Client: What is the target?

Consultant: It is an ACB (acyl-CoA-binding) domain-containing protein from the Agaricales, an order of fungi. The site is a largely helical surface with an adjoining loop.

Client: The target sequence is: MRPFSSREFYIPRQSSSAIMSEAKFNKAVEIIQSLPKDGPVKPSQEDQLFFYARYKQATIGDVNTTRPGMLDFTGKAKWDAWASVKGTSKEDAYKQYVERLIEILKAAGDEASKKHIEEIEAA

The starting minibinder is: PDLGMSPEEVDELRDREIERAQRAIDDYEAGKLSEEDFRRIMARFTAIMPILLQALIWNHLFE

Here is the predicted structure of the unmutated complex.
Amino acid sequence: MRPFSSREFYIPRQSSSAIMSEAKFNKAVEIIQSLPKDGPVKPSQEDQLFFYARYKQATIGDVNTTRPGMLDFTGKAKWDAWASVKGTSKEDAYKQYVERLIEILKAAGDEASKKHIEEIEAA
Amino acid sequence: PDLGMSPEEVDELRDREIERAQRAIDDYEAGKLSEEDFRRIMARFTAIMPILLQALIWNHLFE
């Protein structure tokens, strides 16, 4: 009679780092939503598209719409940014989003940004 | 950058410019608009839209 082996019934557990990355991602999104218009943190257009693309990749996945038409400059820019991250995992999108925001907050260096970095790290 | 416009005003301007450009394309293809007038309208459109782009992306970042 062959004894049961834990290897035969092993089901890989989902990584806890994916859960922790999501919490930090959610905090980062909240911080971006709360940024004052006239404050010292002013993400460039490139940064905005970077955040948009990872947000869509993390929440929806690979681009799943057709590219917008000729006259929709904003839609095309957003679609192209999202398409450029096709194949990026949800966890990597979370990490890239958070890392870019922390980089921008560190560059700004003001007290509010330092507090935001602490909030992300603690999430 | 501050355009002095509310998010709603930026959206309305984008919509008006897209409609005007689309109408020019339709009229040109139908022979109702000269090539010179068509090129002038499209040049204005391509000059305006990049100016609005940053505000439009920011205002709709999570859409």
């Amino acid at each position: 009679m062959r004894p049961f082996s834990s290897r035969e019934f092993y089901i890989p557990r989902q990584s806890s780092s994916a859960i922790m990355s999501e919490a930090k991602f959610n905090k980062a999104v909240e911080i971006i939503q709360s940024l004052p218009k006239d404050g010292p943190v002013k993400p460039s257009q490139e940064d905005q598209l970077f955040f948009y693309a990872r947000y869509k990749q993390a929440t929806i996945g690979d681009v799943n719409t057709t590219r917008p038409g000729m006259l929709d400059f904003t839609g095309k820019a957003k679609w192209d940014a999202w398409a450029s991250v096709k194949g990026t995992s949800k966890e990597d999108a979370y990490k890239q989003y958070v890392e870019r925001l922390i980089e921008i907050l560190k560059a700004a260096g003001d007290e509010a940004s330092k507090k935001h970095i602490e909030e992300i790290e603690a999430a | 950058p501050d355009l002095g416009m509310s998010p709603e005003e930026v959206d309305e301007l984008r919509d008006r410019e897209i409609e005007r450009a689309q109408r020019a394309i339709d009229d040109y293809e139908a022979g109702k608009l000269s090539e010179e007038d068509f090129r002038r309208i499209m040049a204005r459109f391509t000059a305006i839209m990049p100016i609005l782009l940053q505000a439009l992306i920011w205002n709709h970042l999570f859409e």

How do they meet?

Consultant: Every structure and binding effect here is computed, not measured. Both binder helices gather around the target's Leu71, and the second continues past its Phe73, Thr74 and Gln45. Near the binder's C-terminus, Trp58, Leu61 and Phe62 rest against the target's helices, and the backbone of Glu63 hydrogen-bonds to the target's Lys56. Each candidate is compared with the parent, meaning the best design so far.

Client: I'm thinking about Pro50Met with Gln54Pro for the binder. Worth it?

Consultant: Probably, yes. A gain in binding is predicted. In the second helix, Pro50 has no consistent contact, whereas Met50 lies against the target's Phe73, as the binder's Thr46 now does too. Position 54 only grazes the target before and after. A flexible, nonpolar methionine suits an aromatic ring, but the edits come together, so neither can take the credit. This candidate becomes the parent.

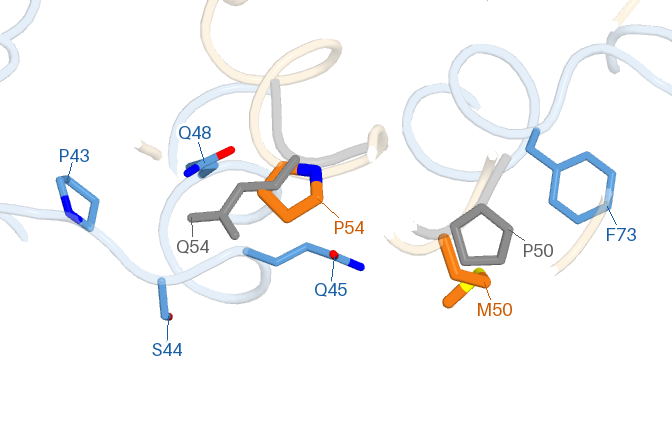
Pro50Met and Gln54Pro, with old side chains in gray, new ones in orange, and target residues including Gln45, Gln48 and Phe73 in blue. Throughout, dashed lines are the polar contacts of just the one model drawn; the text counts only contacts that most of the models share.

Client: True or false: relative to the parent, Leu53Ile would favor binding.

Consultant: False; it is predicted to disfavor binding. Leu53, in the second helix, touches the target's Gln45 and Thr74. Isoleucine trades both for Phe73, and the binder's Trp58 loses the target's Ile32. Branching nearer the backbone probably fits this spot less well.

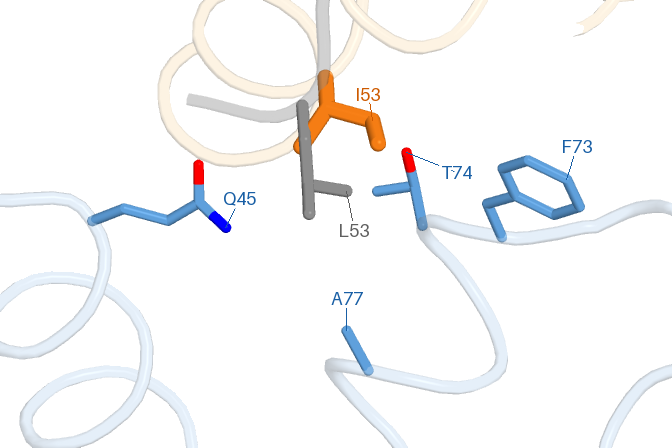
Leu53Ile beside the target's Gln45, Phe73 and Thr74.

Client: I'm curious whether Glu63Lys leaves the target bound more firmly.

Consultant: No, far less firmly, by prediction. The backbone hydrogen bond from the binder's last residue to the target's Lys56 gives way to a pose too uncertain to interpret. A positive charge may be unwelcome near the target's Lys56 and Lys78.

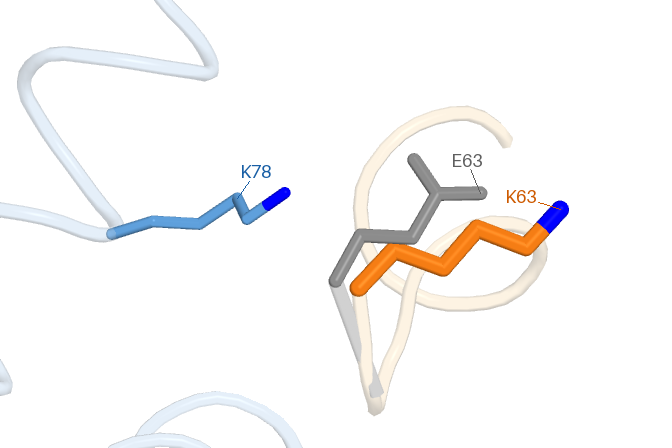
Glu63Lys with the target's Lys78.

Client: Is the Leu56His variant predicted to bind more strongly?

Consultant: No, it appears comparable. Like leucine, histidine at this second-helix position sits against the target's Thr74, and it adds a hydrogen bond there. The binder's Arg14 also gains a salt bridge to the target's Asp72, but Trp58 loses its backbone hydrogen bond to the target's Gln48. These changes may cancel, and the parent stays.

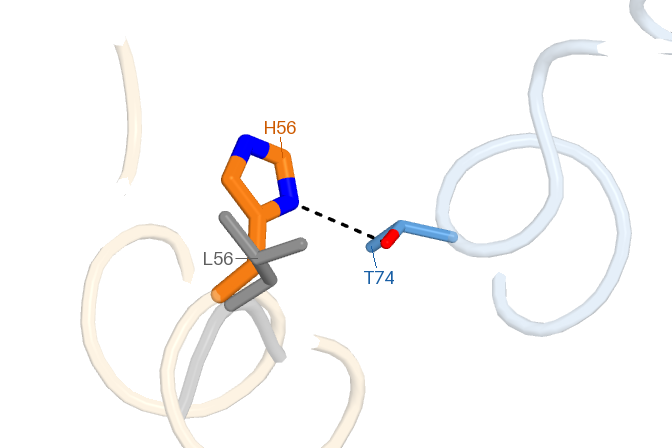
Leu56His next to the target's Thr74.

Client: Would Ile18Gln be worth making?

Consultant: Probably, yes; binding is predicted to improve. Ile18, in the first helix, leans on the target's Leu71. Glutamine instead hydrogen-bonds to that residue's backbone. Loops often leave backbone groups free for an amide to pair with, while the binder's Ala21, Ile25 and Phe45 can still cover the leucine side chain. This is the new parent.

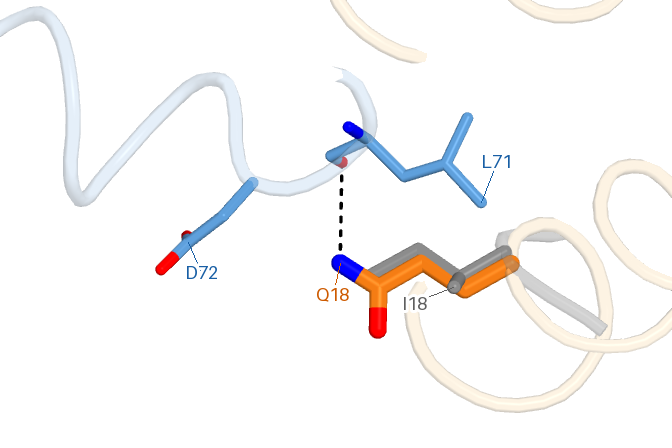
Ile18Gln with the target's Leu71 and Asp72.

Client: True or false: Glu63Leu would favor binding over this parent.

Consultant: False; a large loss is predicted. The bond to the target's Lys56 disappears, and leucine merely brushes its Lys78. A greasy side chain seems a poor match for these charged neighbors.

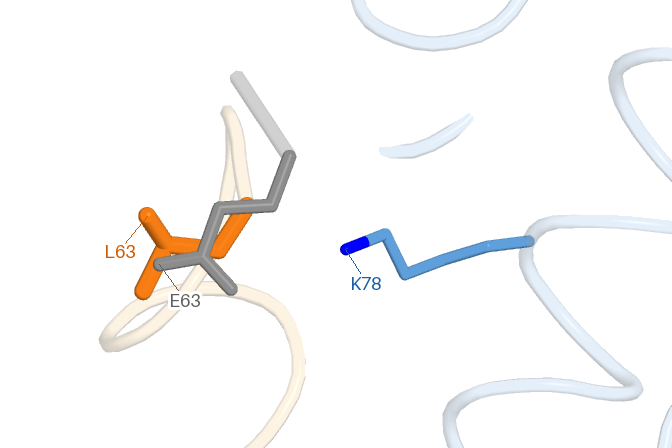
Glu63Leu near the target's Lys78.

Client: I'd like your view on whether Glu63Lys gives a firmer hold now that Gln18 is present.

Consultant: No, the modelled hold is again much weaker. Lys63 only skims the target's Lys56 and Lys78, without the parent's hydrogen bond. That fits repulsion between like charges.

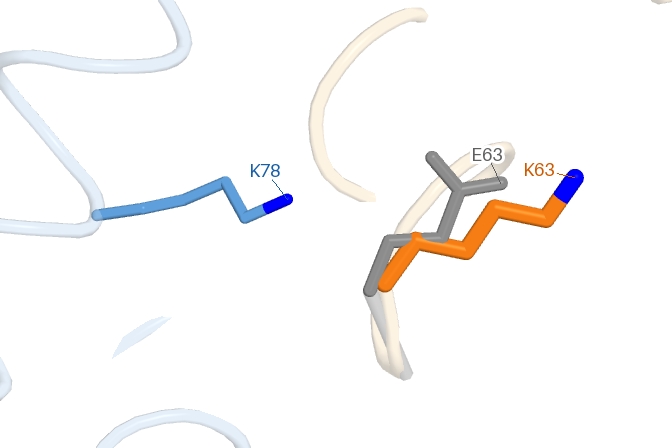
Glu63Lys in the Gln18 parent, with the target's Lys78.

Client: Is Gln18Phe predicted to bind more strongly?

Consultant: No, it appears to bind more weakly. The ring contacts the target's Leu71 and Asp72 but cannot make glutamine's hydrogen bond to the loop backbone. With isoleucine and phenylalanine both behind glutamine, that bond seems to matter more than nonpolar bulk.

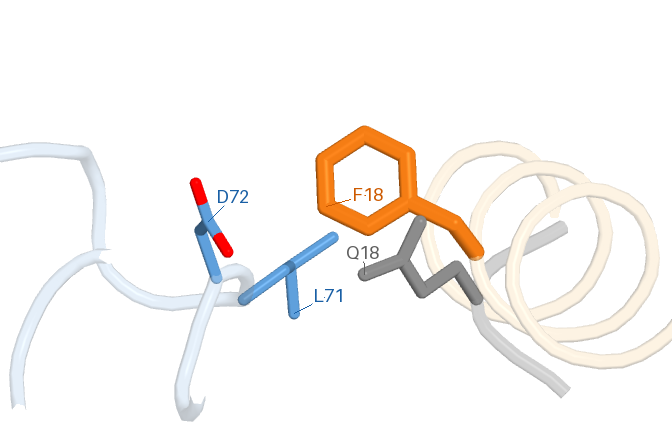
Gln18Phe against the target's Leu71 and Asp72.

Client: How about Glu63Tyr? Worth it?

Consultant: Probably not; binding is predicted to fall sharply. Tyrosine finds no lasting contact with the target, so nothing replaces the bond to its Lys56. That bond uses the binder's backbone, so the side chain may act indirectly, by influencing how the tail settles.

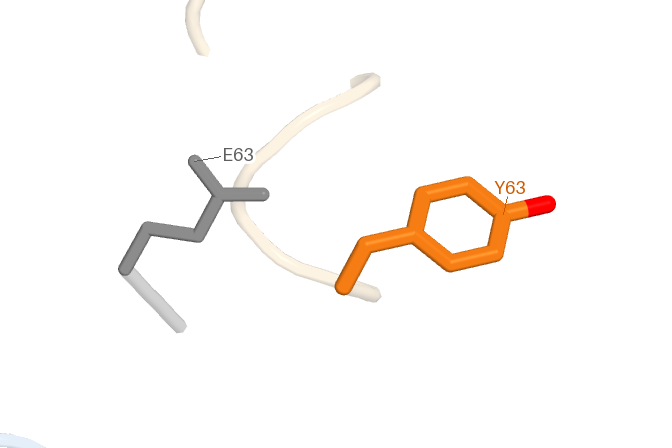
Glu63Tyr, with the old binder laid onto the new pose and no target residue close enough to draw.

Client: True or false: Phe45Met together with Glu63Leu would favor binding.

Consultant: False; the pair is predicted to disfavor it strongly. The binder's Phe45, in the second helix, spans the target's Leu71 and Phe73, while methionine keeps only Phe73. Leu63 again gives up the hydrogen bond, and the binder's Leu56 loses the target's Thr74. Glu63Leu alone causes a large predicted drop, so the effect of Phe45Met is unclear.

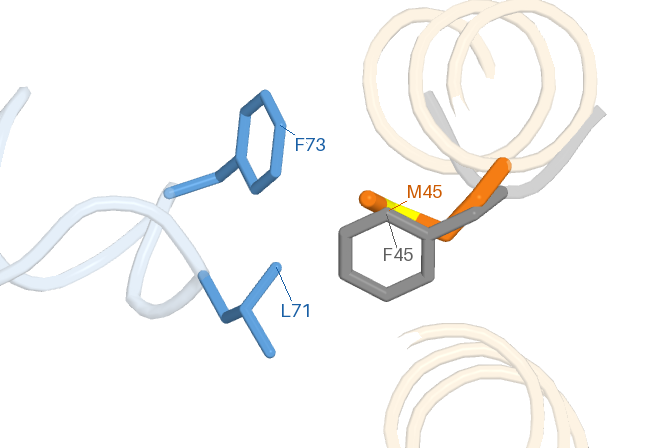
Phe45Met beside the target's Leu71 and Phe73.

Client: I wonder whether Gln22Ser leaves the target more firmly bound.

Consultant: No, about as firmly, in the prediction. Gln22, in the first helix, rests on the target's Leu71, which the shorter serine hardly reaches. That contact apparently contributes little, and the parent keeps glutamine.

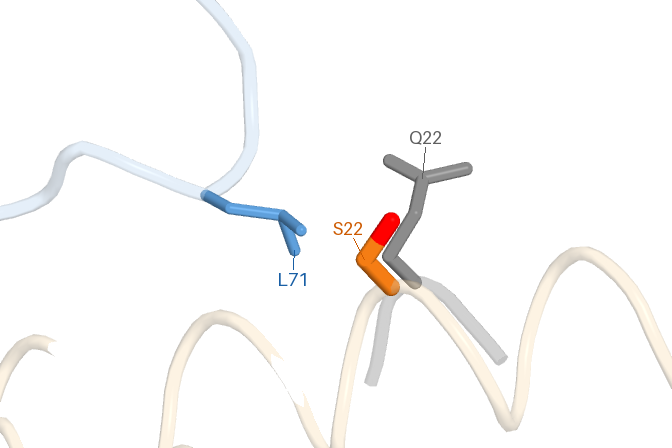
Gln22Ser near the target's Leu71.

Client: Is the Phe62His variant predicted to bind more strongly?

Consultant: Yes, it appears to bind much more strongly. Phe62, in the binder's tail, contacts the target's Val29, Gln33 and Tyr55. Histidine keeps Val29 and Tyr55, exchanges Gln33 for Ile32, and hydrogen-bonds to the target's Tyr97. A flat ring that also carries polar nitrogens seems well suited to a partly nonpolar pocket with a tyrosine hydroxyl. The gain comes even though Glu63 loses its bond to the target's Lys56. This candidate becomes the parent.

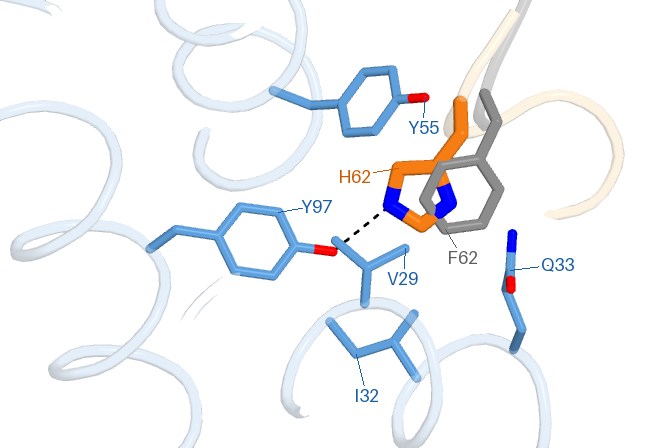
Phe62His among the target's Val29, Ile32, Gln33, Tyr55 and Tyr97.

Client: I'm considering His62Ile. Worth it?

Consultant: Probably not; a steep fall in binding is predicted. Isoleucine touches the target's Gln33 and Tyr55 but gives up Val29, Ile32 and the hydrogen bond to Tyr97. The binder's Glu63 regains its bond to the target's Lys56, which evidently does not compensate.

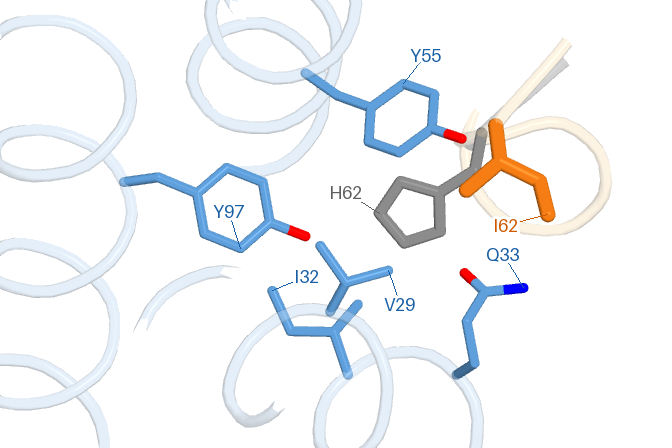
His62Ile with the target's Val29, Ile32, Gln33, Tyr55 and Tyr97.

Client: True or false: relative to the parent, Glu63Gln would favor binding.

Consultant: False; predicted binding is essentially unaffected, so Glu63 stays. Both side chains only graze the target's Tyr52, Lys56 and Lys78. The binder's Leu61 loses the target's Tyr52, and His62 loses Ile32, at no evident cost. The negative charge therefore seems dispensable in this parent. Glutamine may pass because it preserves size and polarity, or because His62 now secures the tail; the other replacements all accompany Phe62.

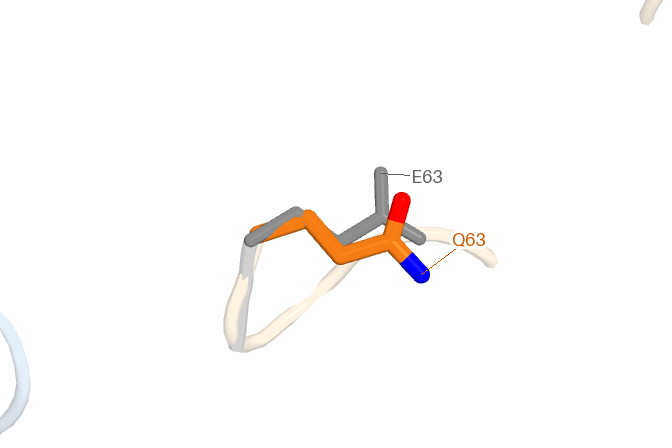
Glu63Gln, with no target residue near enough to be drawn.

Client: I'd appreciate your insight on whether Pro54Arg holds the target more firmly.

Consultant: No, it is expected to hold about as firmly. Pro54 scarcely meets the target's Gln45 and Gln48. Arginine reaches out to hydrogen-bond with the backbone of its Lys42 and Pro43, and the binder's Trp58 gains a backbone bond to Gln48. The contacts don't explain why this brings no benefit. The parent is unchanged.

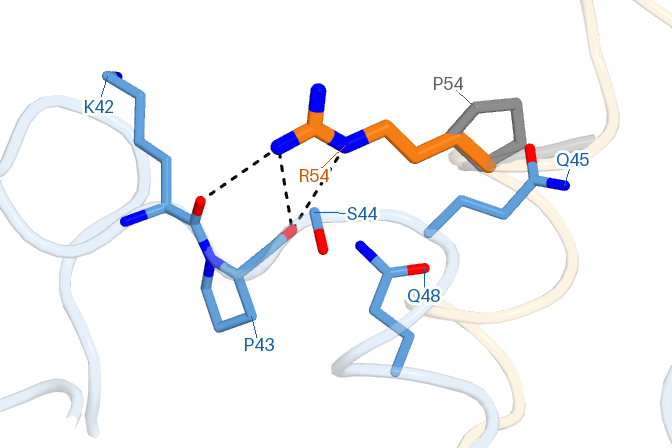
Pro54Arg beside the target's Lys42, Pro43, Gln45 and Gln48.

Client: Is His62Arg predicted to bind more strongly?

Consultant: No, it appears to bind far more weakly. Arginine keeps the target's Val29 and Tyr55 but loses Ile32, and it hydrogen-bonds to Gln33 instead of Tyr97. A long, charged side chain probably fits this pocket poorly, even with a hydrogen bond of its own.

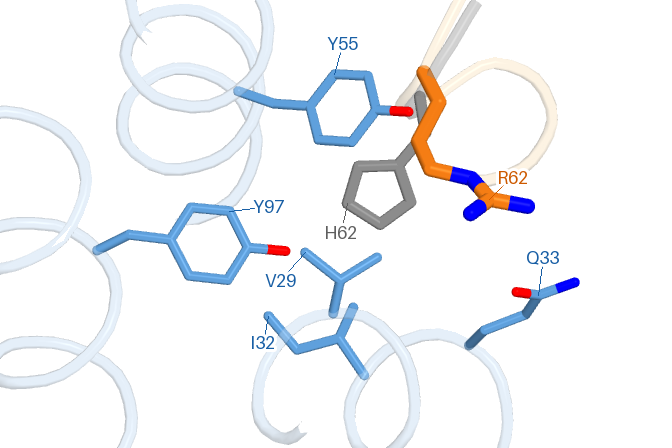
His62Arg amid the target's Val29, Ile32, Gln33, Tyr55 and Tyr97.

Client: And His62Met, is that worth it?

Consultant: Probably not; binding is predicted to fall, though less than with isoleucine or arginine. Methionine contacts the target's Val29, Gln33 and Tyr55, as phenylalanine does, and misses Ile32 and the Tyr97 bond. Its flexibility may help it fit, but only histidine among these side chains makes both of those interactions.

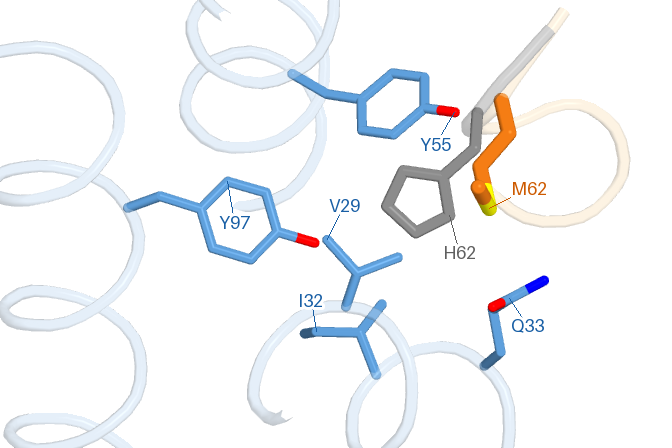
His62Met with the target's Val29, Ile32, Gln33, Tyr55 and Tyr97.

Client: Which design comes out best overall?

Consultant: The one carrying Ile18Gln, Pro50Met, Gln54Pro and Phe62His. It is predicted to bind far better than the starting design, with a confidently modelled interface.

Its sequence is: PDLGMSPEEVDELRDREQERAQRAIDDYEAGKLSEEDFRRIMARFTAIMMILLPALIWNHLHE

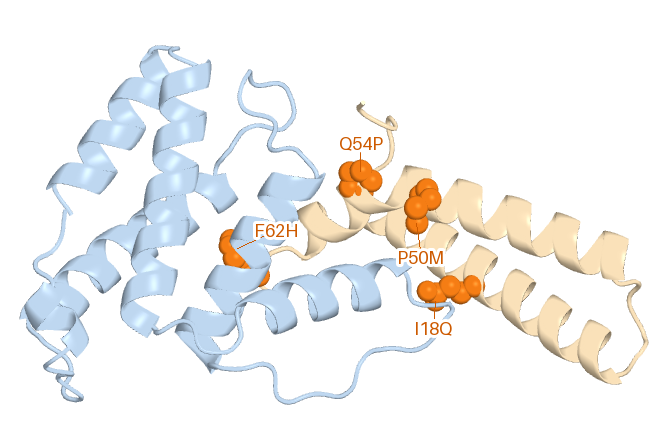
The whole final complex, with the target in pale blue, the binder in pale orange, and side chains that differ from the start as orange spheres.

Client: So what does this target want from a binder?

Consultant: The predictions favor a largely nonpolar interface with a few well-placed hydrogen bonds. The binder's Ala21, Ile25 and Phe45 cover the target's Leu71, while Phe45, Thr46, Met49 and Met50 surround its Phe73. Leu53 bridges the target's Gln45 and Thr74, and Ile57, Trp58 and Leu61 gather around its Gln48. Most of these are not varied individually, so their roles are inferred from the structure.

The clearest predicted preferences are histidine at binder position 62, sitting against the target's Val29, Ile32 and Tyr55 and bonding to Tyr97, and glutamine at 18, bonding to the backbone of the target's Leu71. Position 63 does best with glutamate or, alongside His62, glutamine. Binder positions 22, 54 and 56 tolerate the alternatives tried, and extra hydrogen bonds at the latter two bring no predicted gain.

The predictions argue against isoleucine at 53, nonpolar side chains at 18, phenylalanine, isoleucine, arginine or methionine in place of His62, and lysine, leucine or tyrosine at 63.